Scientist: The surface this nanobody covers is a helical patch on a STAS domain-containing protein from Acidihalobacter.

The target sequence is: MDIVAERQGDRMQLSLMGDLDIYGVADIHAHLASALDEAATVSLDLSRVENVDAAGIQLLMAVKREAGHRDKTFALIHHSACVIEAIELCQLERFFGDPLVLRPAAGRRT

The starting binder is: QVQLVETGGGLVQPGGSLRLSCTASGFAYHPGWKTWYRQAPGKQRELVAVIHYMWPWGNYTDSVRGRFTISRDNTKNMVYLQMNSLKPEDTAVYYCNVKVTESWGQGTQVTVSS

Folding the sequences together gives this model.
């Protein structure tokens, strides 16, 4: 199973595990759309995402836009390294608006 | 309740082109993925390409990337697959799907043979 959901009132948190890619986007989208039907705030935990491709990123963009049209909140949390890299390469930081929580660059100050 | 009709298949020589069309009627919920699958004799149905309702960009499995192009016309509720540089291994029945369901059309046969 690629996705686990936990509901707390009008909020839901879903967790993805494994690949966020062309093979999974239709099923993952159905789960996220159902979550948006049931809650005003949906958070997606990406900490266990091991791989992501362009279809996966397009899925996240579609859900973000869907939530906005319905005046609901869709937030990405706990991004794994592959997800952060993909968002940065596609220059989508402002589109999603969620903080990318990665190890701060090791800042050697002189 | 969703009815899917695939058309545009046929017999072509290696290197040829075909354009497949898929019409969905009945209730087809628009925020979702439009998908092409194929099934060769004796093999399981396999994914070929996907496109989301909201975006113009298609996505492809490795076996077809660079040769096939998926597109859609949301106003007509249609999905297309342009297939170029066809190879004998592309021989299969091609199916579309406009949501993750168990409903399938009859498909359209593509045969690539000398």
């Amino acid at each position: 199973m690629d996705i686990v959901a936990e509901r707390q009132g009008d909020r839901m948190q879903l967790s993805l595990m494994g690949d966020l890619d062309i093979y999974g986007v239709a099923d993952i989208h159905a789960h996220l759309a159902s979550a948006l039907d049931e809650a005003a705030t949906v958070s997606l935990d990406l900490s266990r995402v091991e791989n992501v491709d362009a279809a996966g990123i397009q899925l996240l963009m579609a859900v973000k836009r869907e939530a906005g049209h319905r005046d609901k909140t869709f937030a990405l949390i706990h991004h794994s390294a592959c997800v952060i890299e993909a968002i940065e390469l596609c220059q989508l930081e402002r589109f999603f608006g969620d903080p990318l929580v990665l190890r701060p660059a090791a800042g050697r100050r002189t | 309740q969703v009815q899917l009709v695939e058309t545009g298949g046929g017999l072509v020589q290696p290197g040829g082109s075909l354009r497949l069309s898929c019409t969905a009627s009945g209730f087809a919920y628009h925020p979702g993925w439009k998908t092409w699958y194929r099934q060769a004799p004796g093999k399981q149905r396999e994914l070929v390409a996907v496109i989301h309702y909201m975006w113009p960009w298609g996505n492809y499995t490795d076996s077809v990337r660079g040769r096939f192009t998926i597109s859609r016309d949301n106003t007509k509720n249609m999905v297309y697959l342009q297939m170029n540089s066809l190879k004998p291994e592309d021989t299969a029945v091609y199916y579309c799907n406009v949501k993750v369901t168990e409903s399938w059309g009859q498909g359209t046969q593509v045969t690539v043979s000398s």

What is that surface like?

Colleague: The target offers nonpolar I22, V25, A26, A55, L59, M61 and A62, alongside Y23, H29, Q58, R65 and E66. Numbering is sequential along each chain, not an antibody scheme. The structures are computed, and every binding outcome is estimated from them rather than measured.

Scientist: Call the best design so far the template. What does the binder mutation M54L in CDR2 do?

Colleague: That design is predicted to bind more weakly. Methionine reaches the target's A62, R65 and E66, whereas the shorter, branched leucine misses E66. The binder's W33 also loses target A55, so the cause may not be local.

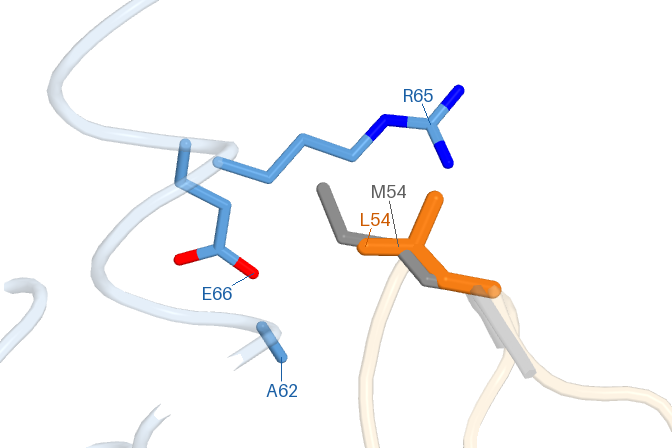
M54L near target A62, R65 and E66, with the old side chain gray, the new one orange and target residues blue. In every panel, a dashed line is a polar contact in that particular model; the text goes by what most predictions agree on, which may be fewer bonds.

Scientist: And H52F, in the same loop?

Colleague: It is predicted to bind more tightly and becomes the template. Histidine touches the target's A62, and phenylalanine adds H29. A less polar ring probably suits this largely nonpolar patch.

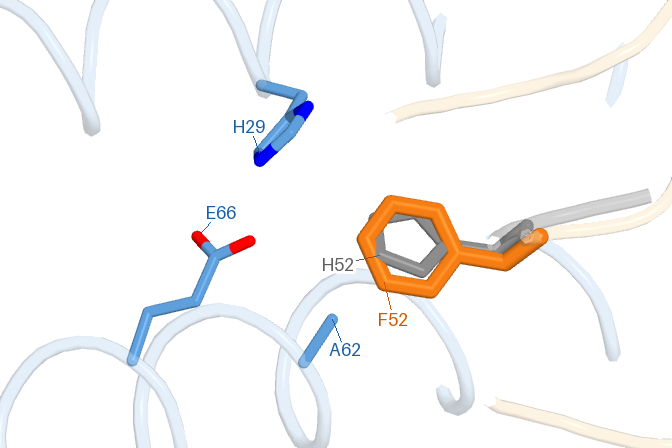
H52F with target H29, A62 and E66.

Scientist: What about W33V in CDR1?

Colleague: Predicted binding is about the same, so the template keeps tryptophan. Valine retains the target's A26 and H29 but gives up V25, A55 and L59. The binder's F52 picks up target V25, Q58 and L59, which may compensate.

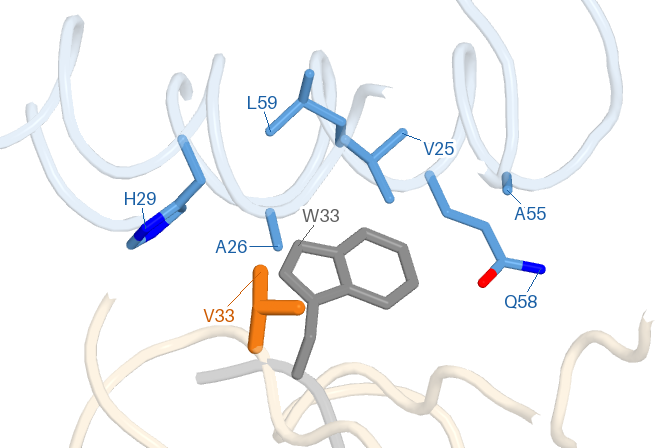
W33V with target V25, A26, H29, A55, Q58 and L59.

Scientist: How does M54Y fare?

Colleague: Modelled binding is essentially unchanged, and methionine stays. Tyrosine keeps the target's R65 and loses A62, while the binder's W33 gains a hydrogen bond to target H29, possibly an even trade.

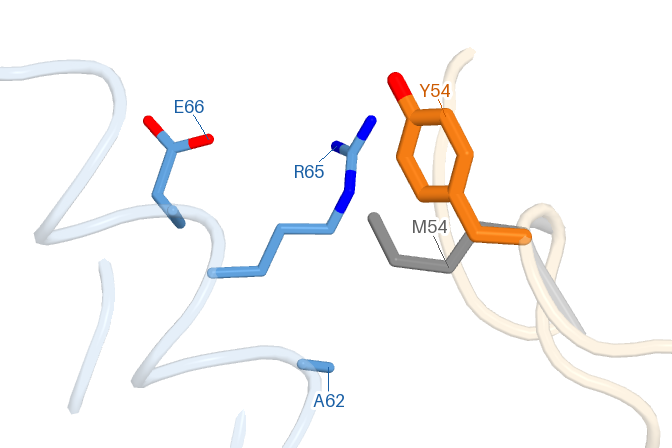
M54Y beside target A62, R65 and E66.

Scientist: And W57M, further along CDR2?

Colleague: This design is expected to bind more weakly. Tryptophan rests against the target's Q58 and M61, but methionine only grazes Q58. A flexible chain seems a poor substitute for the broad ring.

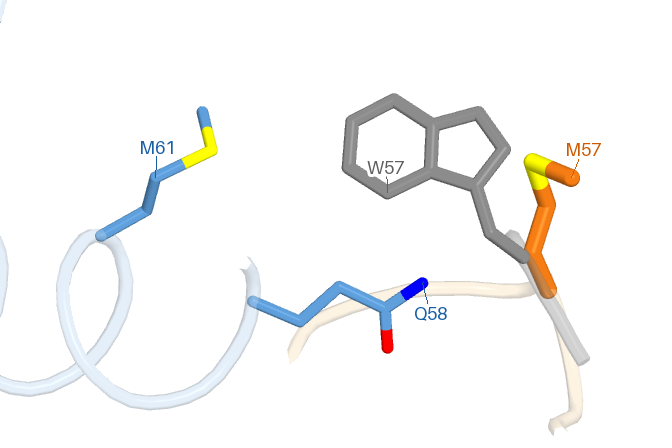
W57M with target Q58 and M61.

Scientist: What happens with K99F in CDR3?

Colleague: Weaker binding is predicted. Lysine only brushes the target's A26 and A30, while phenylalanine settles against A26. The contacts don't explain the decline.

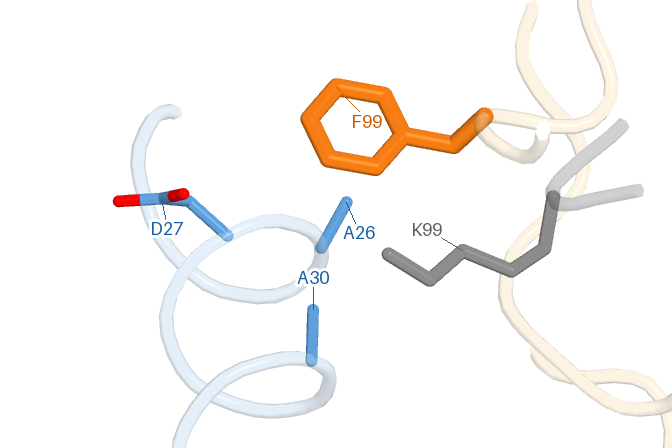
K99F near target A26, D27 and A30.

Scientist: What about N59D in CDR2?

Colleague: It is predicted to bind far more weakly. Asparagine lies against the target's I22 and A55, and hydrogen-bonds to Q58 and the A55 backbone. With aspartate, the binder has no reliable placement. Replacing an amide that donates hydrogen bonds with a charged group that cannot may undo this arrangement.

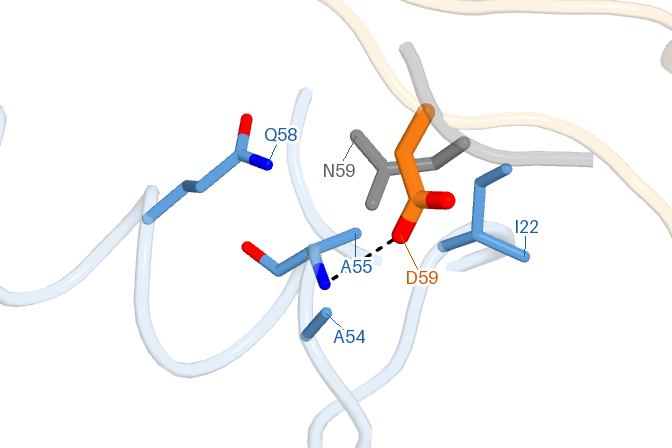
N59D with target I22, A54, A55 and Q58.

Scientist: And the mutation F52K?

Colleague: Predicted binding is much weaker. Phenylalanine contacts the target's H29 and A62, but the lysine design yields no dependable arrangement to compare. The cost of burying a charge is a plausible cause.

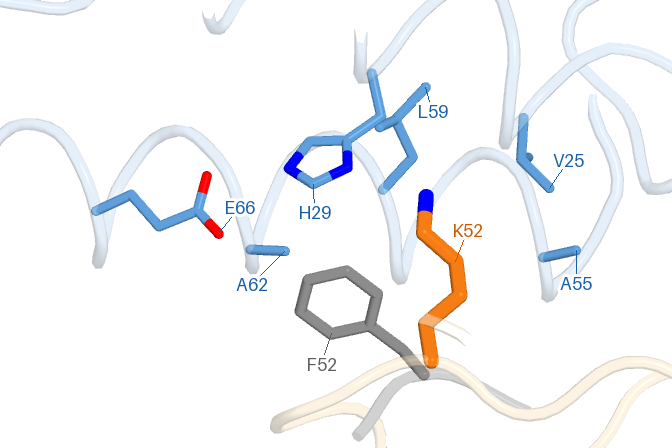
F52K laid onto the earlier design's pose, with target V25, H29, A55, L59, A62 and E66.

Scientist: What does N59Q do?

Colleague: The design is modelled to bind more weakly. Glutamine touches the target's I22, A54, A55 and Q58 and keeps the Q58 hydrogen bond, but loses the one to the A55 backbone. Its extra carbon probably misplaces the amide. A new salt bridge from binder K99 to target D27 apparently doesn't compensate.

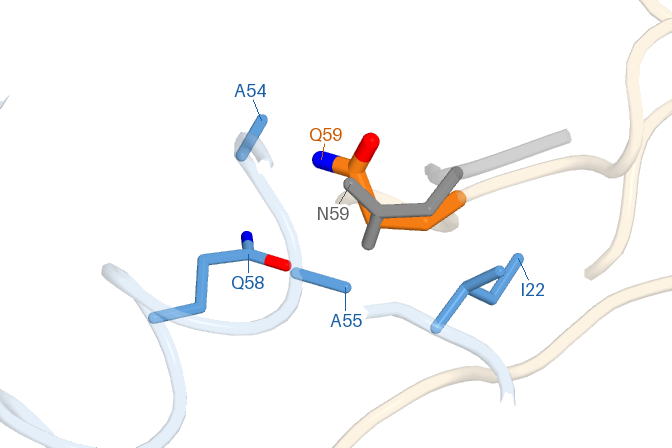
N59Q with target I22, A54, A55 and Q58.

Scientist: How about F52I?

Colleague: On this template, it is predicted to bind far more weakly. Isoleucine removes the ring that meets the target's H29 and A62, but the binder's placement is too uncertain to read new contacts.

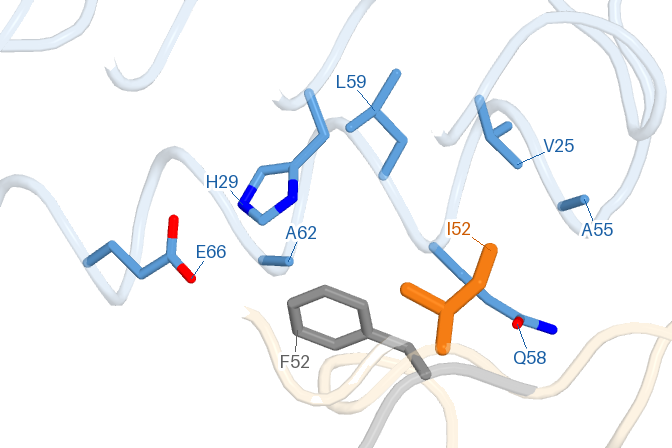
F52I laid onto the earlier design's pose, with target residues including V25, H29, L59 and A62.

Scientist: And W57F?

Colleague: Binding is expected to weaken. The smaller ring keeps the target's Q58 but loses M61, and the binder's W55 loses its hydrogen bond to the Q58 backbone. Both replacements for W57 miss M61, suggesting that tryptophan's reach matters.

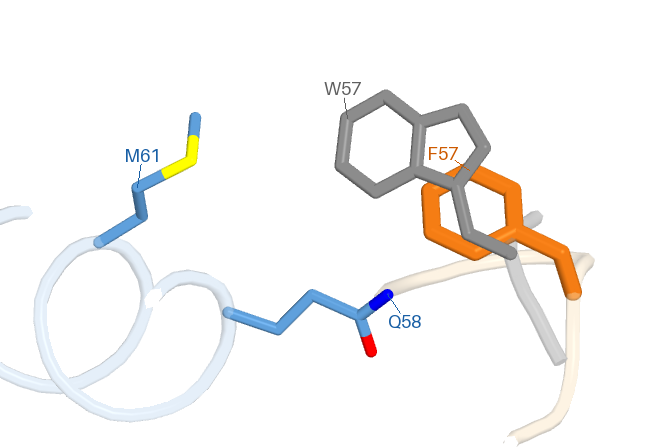
W57F with target Q58 and M61.

Scientist: What if Y29V and W33V in CDR1 come together with V100A in CDR3?

Colleague: That design is predicted to bind more tightly, and all three mutations enter the template. Binder position 29 makes no consistent contact before or after. Alanine at 100 meets the target's A26, where valine has no stable contact. The smaller V33 keeps target A26 and H29, apparently leaving room for binder F52, which trades H29 for the target's V25, Q58 and L59. W33V alone is neutral, so no single mutation can take the credit.

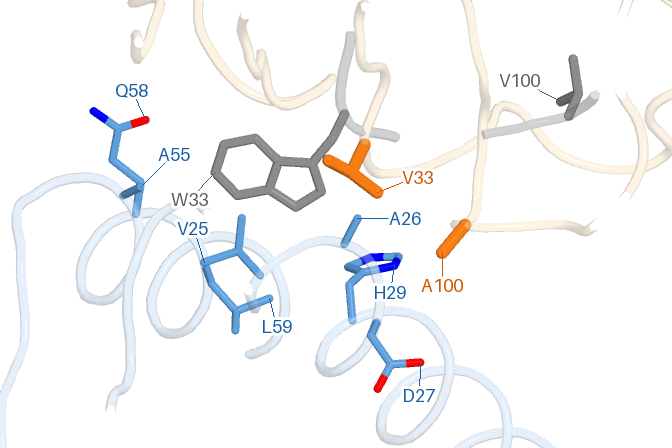
W33V and V100A with target V25, A26, D27, H29, A55, Q58 and L59.

Scientist: What does V50I in CDR2 do?

Colleague: It is computed to bind far more weakly. Valine sits against the target's I22, and isoleucine adds V25. The extra carbon might crowd the site, though the contacts alone don't explain so large a loss.

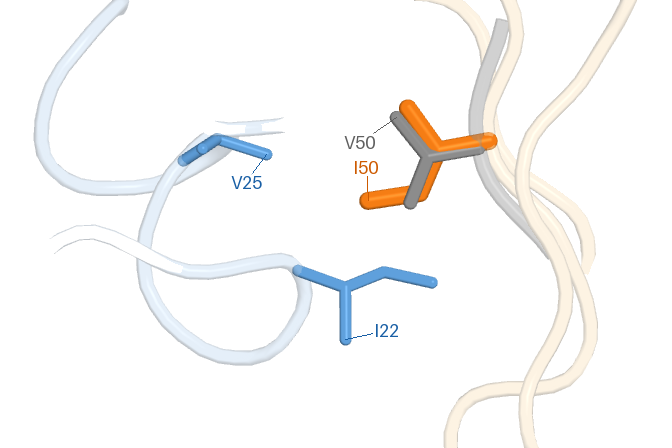
V50I beside target I22 and V25.

Scientist: And W55G, in that loop too?

Colleague: Much weaker binding is predicted. Tryptophan covers the target's Q58 and M61, while glycine only skims R65. Removing the side chain probably uncovers nonpolar surface and may loosen the loop.

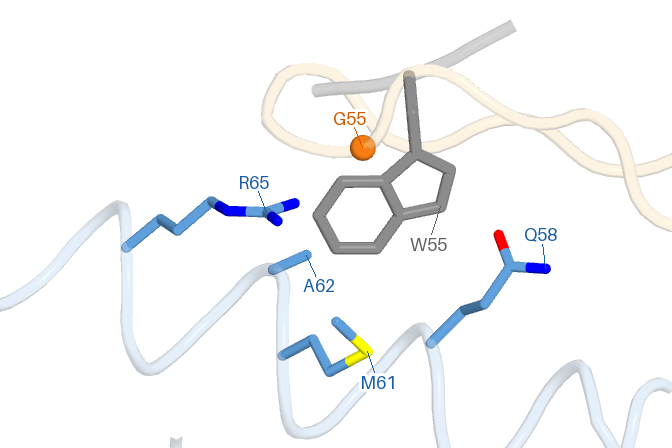
W55G with target Q58, M61, A62 and R65.

Scientist: How does F52L fare?

Colleague: This design is expected to bind far more weakly. Phenylalanine now spans the target's V25, Q58, L59 and A62. Leucine keeps only Q58 and L59, perhaps leaving a gap that no neighboring residue fills.

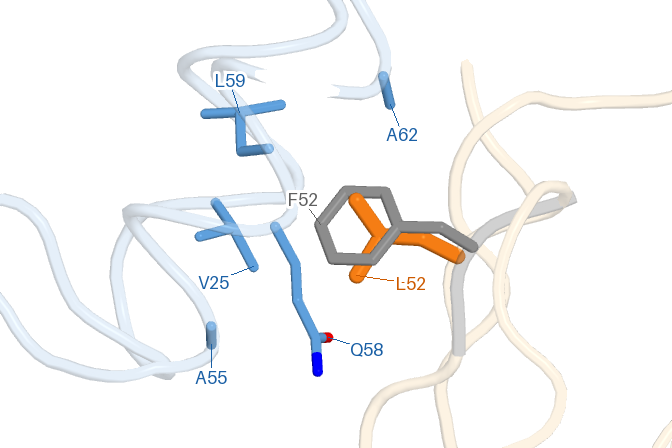
F52L with target V25, A55, Q58, L59 and A62.

Scientist: And F52M?

Colleague: Predicted binding again weakens sharply. Methionine reaches the target's V25, A55, Q58 and L59 but, like leucine, loses A62. Where a side chain sits may matter more than how widely it reaches.

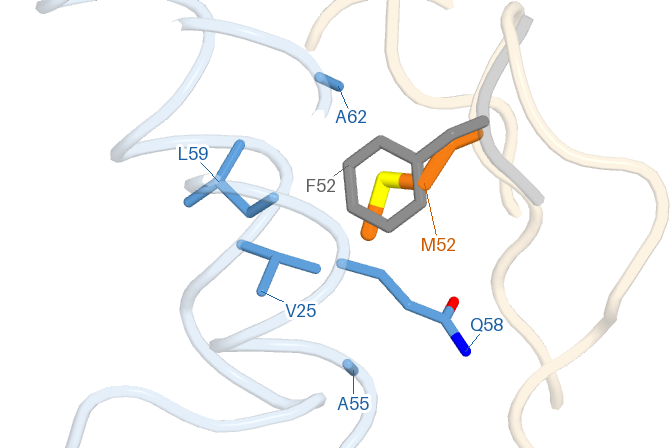
F52M with target V25, A55, Q58, L59 and A62.

Scientist: What about T35F in CDR1?

Colleague: It is modelled to bind far more weakly. Threonine scarcely reaches the target's A26, while phenylalanine presses on A26 and H29, and the binder shifts. Despite gains elsewhere, binder V33, L47 and V50 lose target A26, Y23 and I22, respectively. The ring seems too bulky for the original fit.

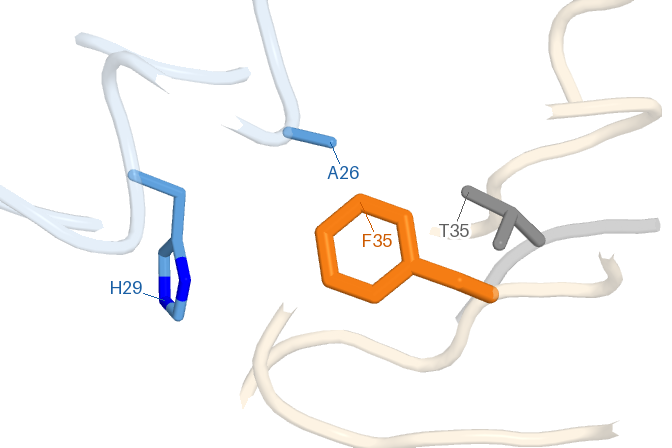
T35F beside target A26 and H29.

Scientist: And the mutation K99N?

Colleague: The design is predicted to bind more tightly and becomes the template. Lysine grazes the target's A30, and asparagine lightly brushes H29 and A30. Such faint contacts don't explain the gain, though a small, neutral polar residue may suit this edge better than lysine or phenylalanine.

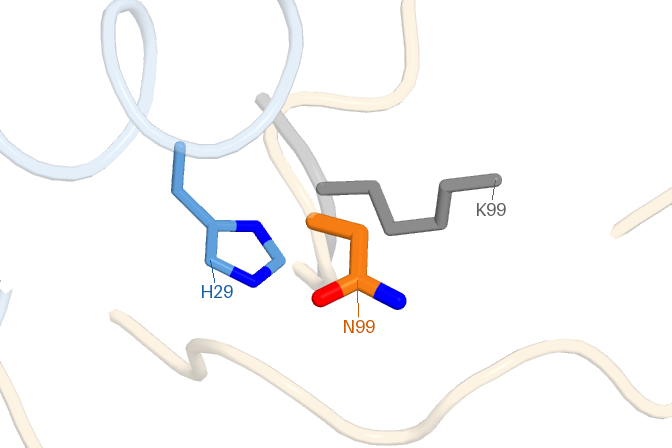
K99N near target H29.

Scientist: What does F52I do on this template?

Colleague: Predicted binding stays about level, so phenylalanine remains. Isoleucine keeps the target's Q58 and L59 and loses V25 and A62. However, the binder's Y53 now touches target A62 and E66 and hydrogen-bonds to the A62 backbone, which may compensate. The same mutation can fare very differently on different templates.

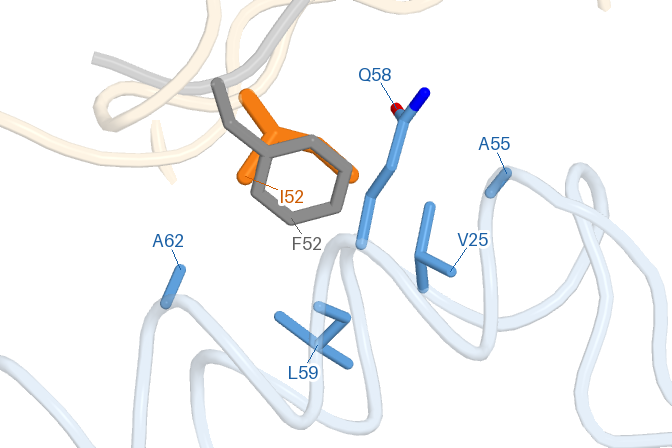
F52I with target V25, A55, Q58, L59 and A62.

Scientist: Which design is best overall?

Colleague: The one carrying Y29V, W33V, H52F, K99N and V100A. It is predicted to bind far more tightly than the starting binder, with a confidently modelled interface.

Its sequence is: QVQLVETGGGLVQPGGSLRLSCTASGFAVHPGVKTWYRQAPGKQRELVAVIFYMWPWGNYTDSVRGRFTISRDNTKNMVYLQMNSLKPEDTAVYYCNVNATESWGQGTQVTVSS

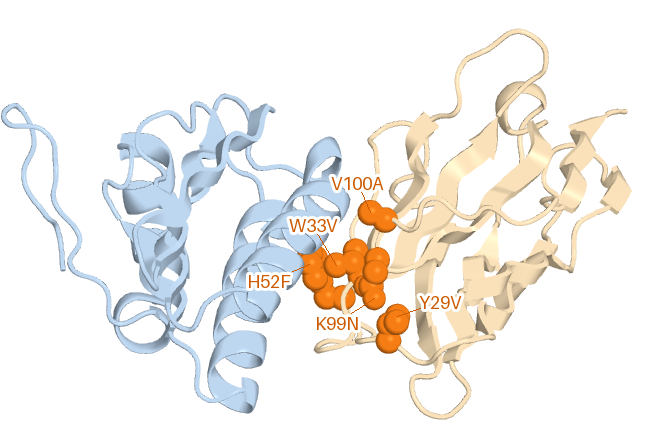
The whole final complex, with the target pale blue, the binder pale orange and side chains that differ from the start as orange spheres.

Scientist: So what does this target want from a binder?

Colleague: The predictions favor a mostly nonpolar CDR2 face, with F52 on the target's V25, Q58, L59 and A62, and W55 on its Q58, M61 and A62. They also favor tryptophan at binder position 57, a compact valine at 50 against target I22, and asparagine's short amide at 59, hydrogen-bonded to target Q58. Position 54 accepts methionine or tyrosine near target R65.

Around that core, the binder's L47 and T61, both untested, cover target Y23. Small side chains at binder positions 33 and 100 meet target A26 and are favored together with Y29V, while asparagine is preferred at 99.

The predictions argue against lysine at 52, aspartate or glutamine at 59, extra bulk at 35 or 50, shrinking W55 or W57, leucine at 54 and phenylalanine at 99. Nonaromatic replacements at 52 are risky too: only isoleucine matches phenylalanine, and only on one template.